Designing a minibinder against ClpS

The target is ClpS from Oscillatoriales, an adapter protein that delivers substrates to the ATP-dependent Clp protease.

Target sequence: MSVETLEKRSTVRKLAPRYRVLLHNDEFNSMEYVVQTLMQTIPSLTQPQAVSIMMEAHTNGIALVIICAQEHAEFYCETLKNHGLTSTIEPDE

The site is mostly helical. Target residues M31, V35, P48, V51, M54 and M55 provide nonpolar surface, alongside the polar E27, S30, E32, Q47, S52, H58 and T59. The binder has 82 residues and meets the site with its first and third helices.

Starting design: GDDEEDEDDEEEERAYLRRRNREFIAVIRLMLREGPDDDDASEKELDMLADQAAAADSEADLRKWHSKLRALLERILEEMAQ

A model of the two together, with the target as the first chain:
């Protein structure tokens, strides 16, 4: 029987609530710069994913970038902001 | 609202659309150049759309080419996700 992935025993999943990193529409920076900055800030994003995120922010005003642990979400959000993008975080429930 | 601001708003909207069209074009070129597949048809379509968008003057035409550029990019993204 699976131990229910007792990595949960590491308690990281339960005690490290996840956060949504959001990107807001950007009329100051070019779309290419937004894509490049996303990929540089969050190495796990592929180019198609970064382009899709940028397009969603352009179309809908806001896009989900990634869901991750709070420490990473804060770091990504601050890094995106340091590069001139508009980003926020919120709990993923 | 103020009718005088309507003309300024229209010019700002055209400038915005021209800028965004150029930016979409740049992103599509980046994706096509970096993509795993050499897609001659998409590159030719992009070249035509880029020429049309650059020549467009009216808000209606700029929006038309904006929509076509977006559709091309969405198609490329869909192909790359498959």
């Amino acid at each position: 029987m699976s131990v229910e992935t007792l990595e949960k025993r590491s308690t990281v999943r339960k005690l490290a609530p996840r956060y949504r990193v959001l990107l807001h529409n950007d009329e100051f920076n070019s779309m290419e710069y937004v894509v490049q900055t996303l990929m540089q800030t969050i190495p796990s994003l592929t180019q198609p994913q970064a382009v899709s995120i940028m397009m969603e922010a352009h179309t809908n005003g806001i896009a989900l970038v990634i869901i991750c642990a709070q420490e990473h979400a804060e770091f990504y959000c601050e890094t995106l902001k340091n590069h001139g993008l508009t980003s926020t975080i919120e709990p993923d429930e | 609202g103020d009718d005088e601001e309507d003309e300024d708003d229209e010019e700002e909207e055209r400038a915005y659309l021209r800028r965004r069209n150029r930016e979409f074009i740049a992103v599509i070129r980046l994706m096509l150049r970096e993509g795993p597949d050499d897609d001659d048809a998409s590159e030719k379509e992009l070249d035509m759309l880029a020429d049309q968008a650059a020549a467009a003057d009216s808000e209606a035409d700029l929006r038309k080419w904006h929509s076509k550029l977006r559709a091309l990019l969405e198609r490329i993204l869909e192909e790359m996700a498959q």

The structures and binding effects described here may be plausible, but all are computed, not measured.

1. M31->L is predicted to strengthen binding greatly. The binder's methionine rests on target P48 and V51, and leucine keeps both while also touching Q47. A branched, less flexible side chain may fit this spot better. Elsewhere, binder R20 gains a salt bridge to target E27, binder E34 meets target Q47, and binder R70 hydrogen-bonds to target T59. L31 is carried forward.

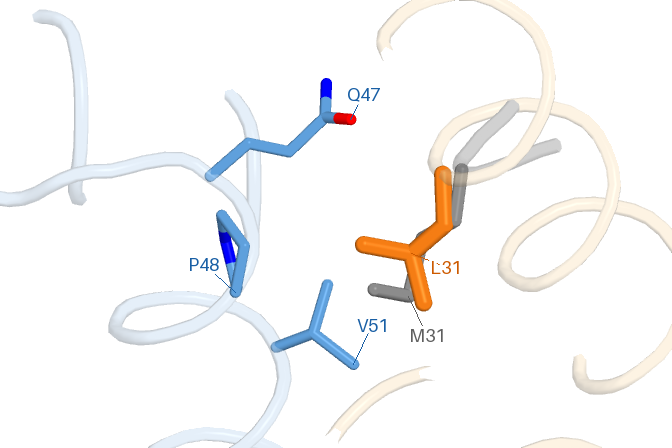
M31->L beside target Q47, P48 and V51, with the old side chain gray, the new one orange and target residues blue. The close-ups each come from a single predicted structure, whose polar contacts are dashed; only those that persist from model to model count as bonds in the text.

2. R20->Q + E23->L ranks far below the best design so far. Binder R20 pairs with target E27 and lies against M31 and H58, while binder E23 sits on target S30 and M31. Both charges are removed, and the model finds no reliable placement for the variant, so the new contacts are unknown and neither substitution can be singled out.

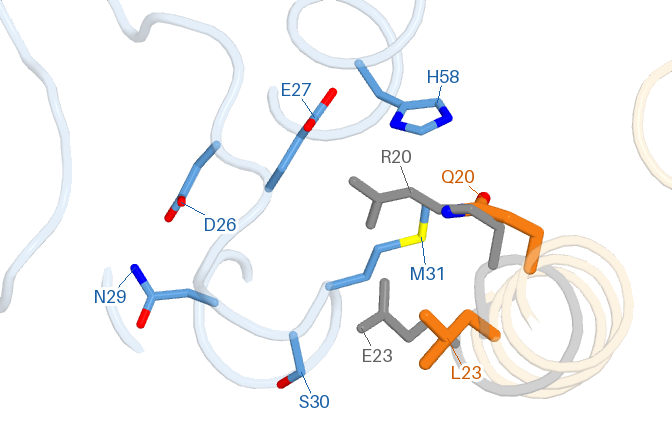
R20->Q + E23->L near target E27, S30, M31 and H58.

3. With E23->Y, the binder is much less likely to bind, by the model. Again there is no dependable pose, but this time a single substitution is responsible. Glutamate fits against target S30 and M31, at the start of a helix, where exposed backbone NH groups often welcome a carboxylate. Tyrosine lacks that charge and may also be too bulky.

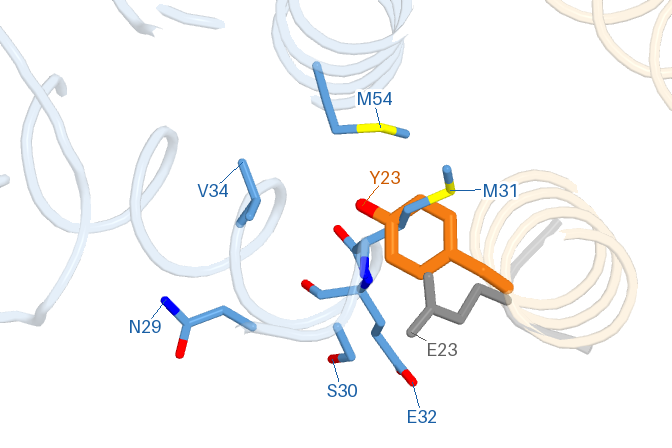
E23->Y laid onto the earlier design's pose, near target S30, M31 and E32.

4. Y16->R + E23->G + L30->S is far inferior by the score. Binder position 16 only grazes the target with either side chain. Glycine at 23 gives up target S30 and hardly reaches M31, and serine at 30 trades leucine's packing on target Q47 for a hydrogen bond. Binder R19 and R20 also lose their polar links to target E27. Losing E23 is a plausible cause, though the other substitutions may contribute.

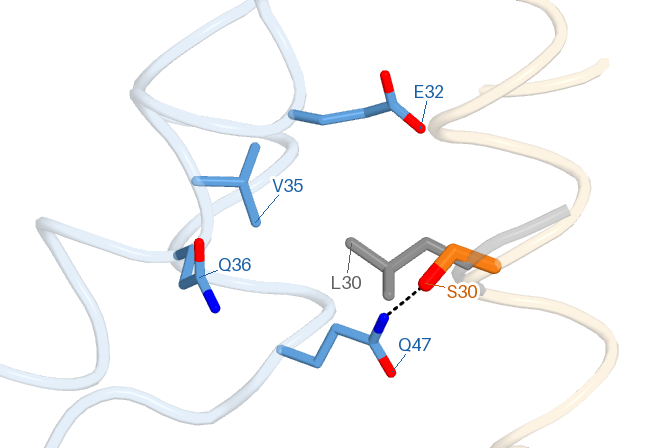
L30->S with target E32, V35, Q36 and Q47.

5. L31->E is predicted to weaken binding. Glutamate hydrogen-bonds to target Q47 and still touches V51, but lets go of P48. Despite some new contacts elsewhere, the links from binder R20 to target E27 and from binder R70 to target T59 disappear. The new hydrogen bond probably does not repay the cost of putting a charge against nonpolar surface.

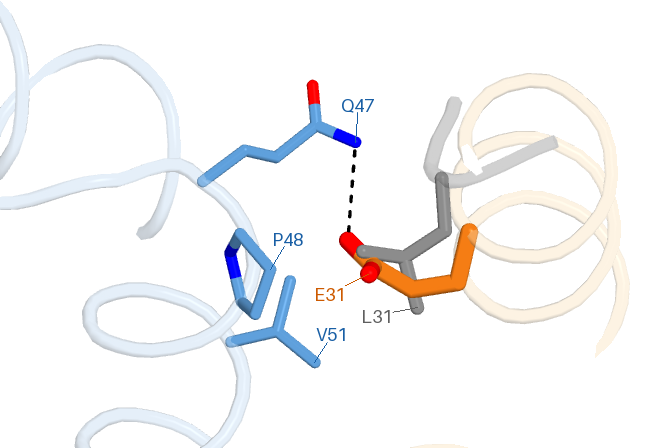
L31->E beside target Q47, P48 and V51.

6. E23->V + L30->H + L77->S ranks much lower than the best design so far. The original side chains cover target S30 and M31 (from position 23), Q47 (from 30), and P48 and V51 (from 77). The variant cannot be placed with confidence, so the contacts offer no explanation, although it shares the loss of E23 with designs 2 to 4.

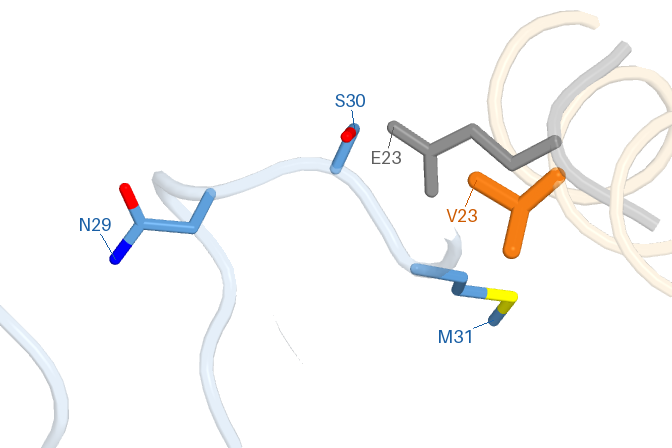
E23->V laid onto the earlier design's pose, near target N29, S30 and M31.

7. E34->N + L77->N is superior by the score. Binder N34 keeps glutamate's contact with target Q47 and adds a hydrogen bond to it. Binder N77 lies against target P48 and V51 as leucine does, and also hydrogen-bonds to S52 and the backbone of P48. Binder L31 and M80 slip away from that proline. Short amides seem to suit this partly polar edge, though the credit cannot be divided between them. Both substitutions are kept.

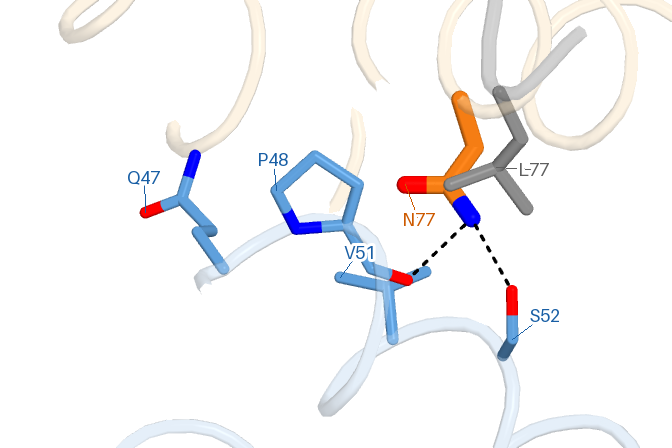
L77->N with target Q47, P48, V51 and S52.

8. M80->V leaves predicted binding about the same. The binder's methionine only brushes target P48, whereas valine settles against it. This extra contact at the edge of the interface apparently adds little, and M80 stays.

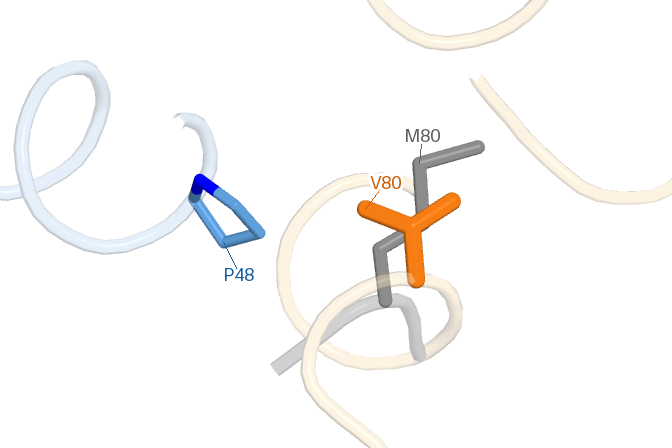
M80->V next to target P48.

9. L30->W + L31->V makes the binder less likely to bind, by the model. Leucine at 30 touches only target Q47, while tryptophan spreads over E32, V35 and Q36 as well. The shorter valine at 31, however, scarcely reaches target Q47 and V51. Binder F24 loses target M55, binder V27 loses target V51, and the salt bridge from binder R20 breaks. Either substitution could be unsettling the first helix, with new contact at the rim coming at the expense of the center.

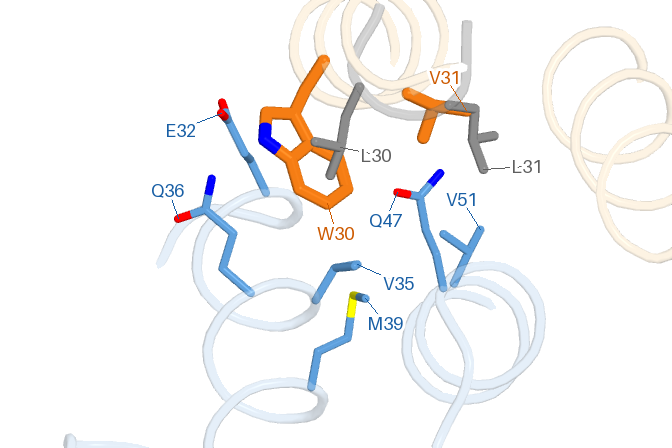
L30->W + L31->V among target E32, V35, Q36, Q47 and V51.

10. A large weakening of binding is predicted for R20->Y + E23->R + L31->H. The substitutions remove the salt bridge to target E27, reverse the charge beside target S30 and M31, and put a polar ring where leucine meets target Q47 and V51. No trustworthy pose emerges. Positions 23 and 31 have each proved sensitive alone, so the result says little about tyrosine at 20.

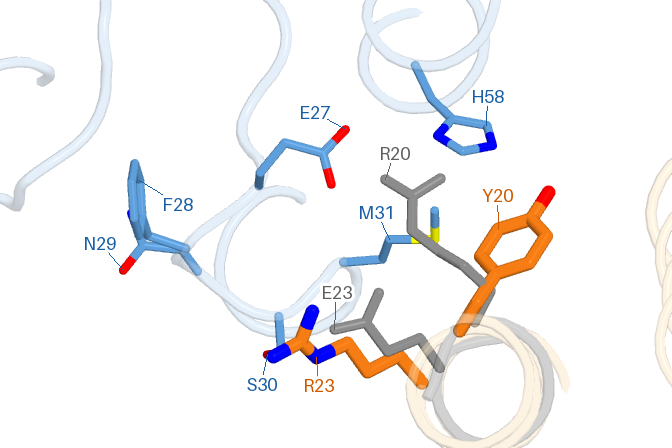
R20->Y + E23->R laid onto the earlier design's pose, near target E27, S30, M31 and H58.

11. Y16->R + R20->I + L30->M ranks higher than the best design so far. Binder position 16 goes from a glancing contact to no steady one. Isoleucine at 20 keeps target H58 but gives up M31 and the salt bridge to E27, so that bridge is dispensable here. Methionine at 30 retains target Q47 and extends to V35. Binder E23 gains a hydrogen bond to the backbone of target M31, while binder L31 loses target V51. The added nonpolar reach and the backbone bond may explain the gain, but no substitution is tested alone. All three are carried forward.

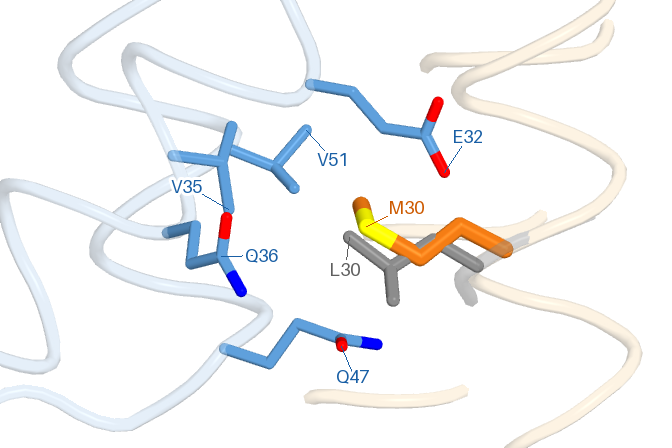
L30->M with target E32, V35, Q36, Q47 and V51.

12. L73->D + A81->S is much inferior by the score. Binder L73 lies against target M55, whereas aspartate only skims V51. Binder A81 touches target P48, and serine makes no lasting contact. Binder L31 and M80 return to that proline, but binder N77 loses its bond to the proline's backbone. Binder F24 also parts from target H58, and binder R33 loses a salt bridge to target E32. Both substitutions make a nonpolar contact point polar, and either could be costly.

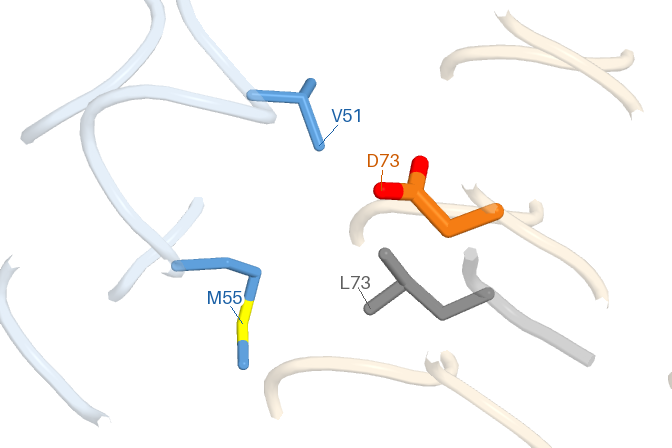
L73->D beside target V51 and M55.

13. On its own, L73->D also ranks far lower. The model cannot settle on a pose, and the substitution is evidently enough to cause a large drop without A81->S. A short, charged side chain is probably a poor replacement for leucine against the greasy side chain of target M55.

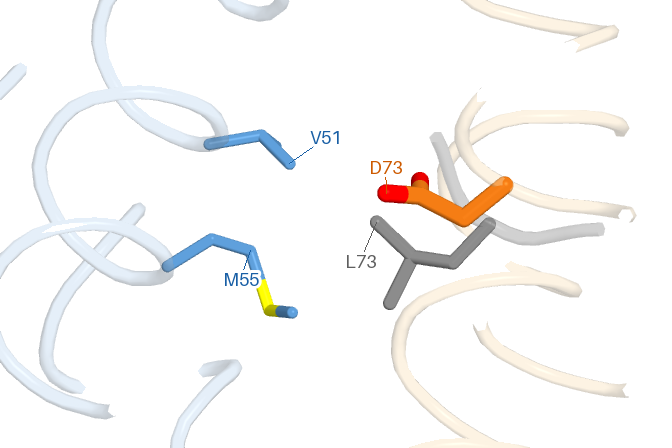
L73->D laid onto the earlier design's pose, near target V51 and M55.

14. R19->A is about level with the best design so far by the score. The binder's arginine makes only a passing contact with target E27, and alanine makes no steady one. As in design 11, a positive charge near E27 appears to be optional. R19 is left in place.

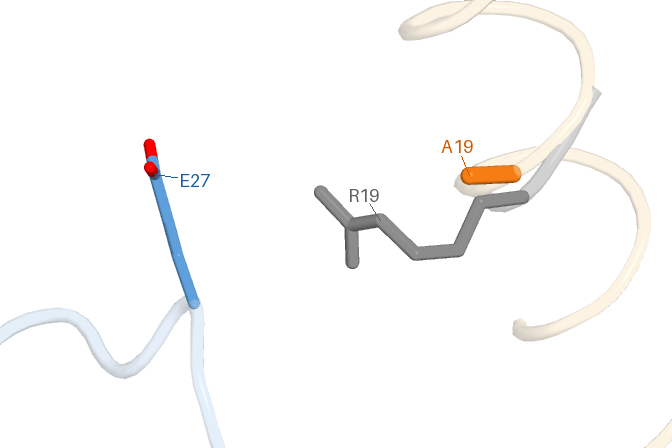
R19->A near target E27.

15. For R70->W + M80->L, the model predicts weaker binding. Binder R70 lies along target M55 and T59 and hydrogen-bonds to T59. Tryptophan keeps only M55, and binder F24 loses its own contact with that residue. Leucine at 80 stays peripheral, brushing target Q47 and P48. Since position 80 tolerates valine in design 8, the loss of arginine is the likelier cause, though it is not isolated.

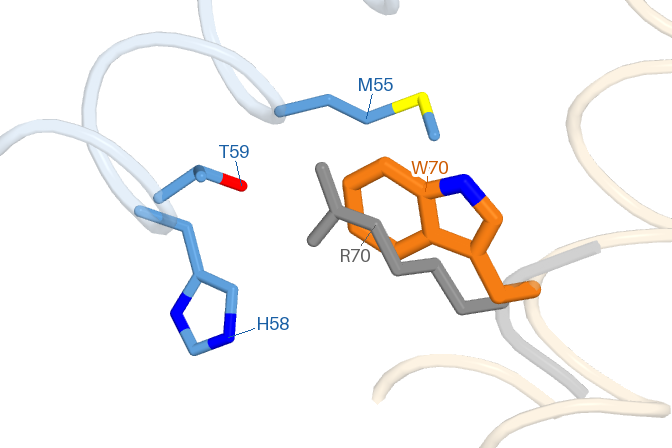
R70->W with target M55, H58 and T59.

16. N77->W + M80->I is far less likely to bind, by the model. Binder N77 fits against target P48 and V51 and hydrogen-bonds to S52 and the P48 backbone, while binder M80 hardly touches the target. Tryptophan may be too large for a spot that accommodates leucine or asparagine, but without a credible pose or a separate test, that remains an inference.

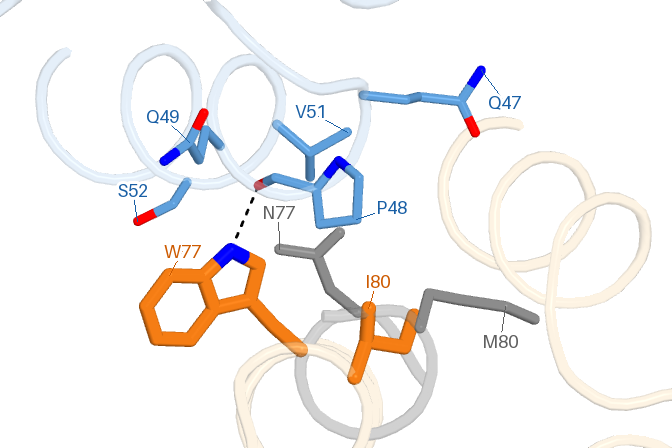
N77->W + M80->I laid onto the earlier design's pose, near target P48, V51 and S52.

The best overall is design 11, which ranks far above the start and has a confidently predicted interface. It carries Y16->R + R20->I + L30->M + M31->L + E34->N + L77->N.

Final design: GDDEEDEDDEEEERARLRRINREFIAVIRMLLRNGPDDDDASEKELDMLADQAAAADSEADLRKWHSKLRALLERINEEMAQ

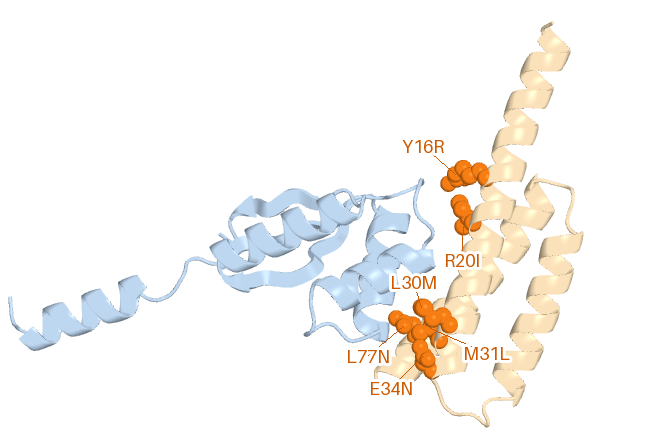
The final complex, with the target pale blue, the binder pale orange and side chains that differ from the start as orange spheres.

Against ClpS, the predictions favor a nonpolar center. Binder F24, V27 and L73 together cover target M31, V51, M54 and M55, although of these only L73 is tested by substitution. Leucine is the preferred residue tried at binder position 31, beside target Q47. Binder I20 against target H58 and binder M30 against target V35 and Q47 extend the packing, with support only as part of a combined change.

Around that center, the model favors well-placed polar groups: binder E23 at the backbone of target M31, binder R70 at target T59, and the pair of asparagines at 34 and 77, reaching target Q47, S52 and the P48 backbone. Binder positions 16, 19 and 80 appear to contribute little directly.

The clearest things to avoid are an acidic side chain at binder position 31 or 73 and the replacement of E23, since every design without that glutamate ranks far lower. Tryptophan at 30, 70 or 77 also appears only in lower-ranked designs, though always alongside another substitution.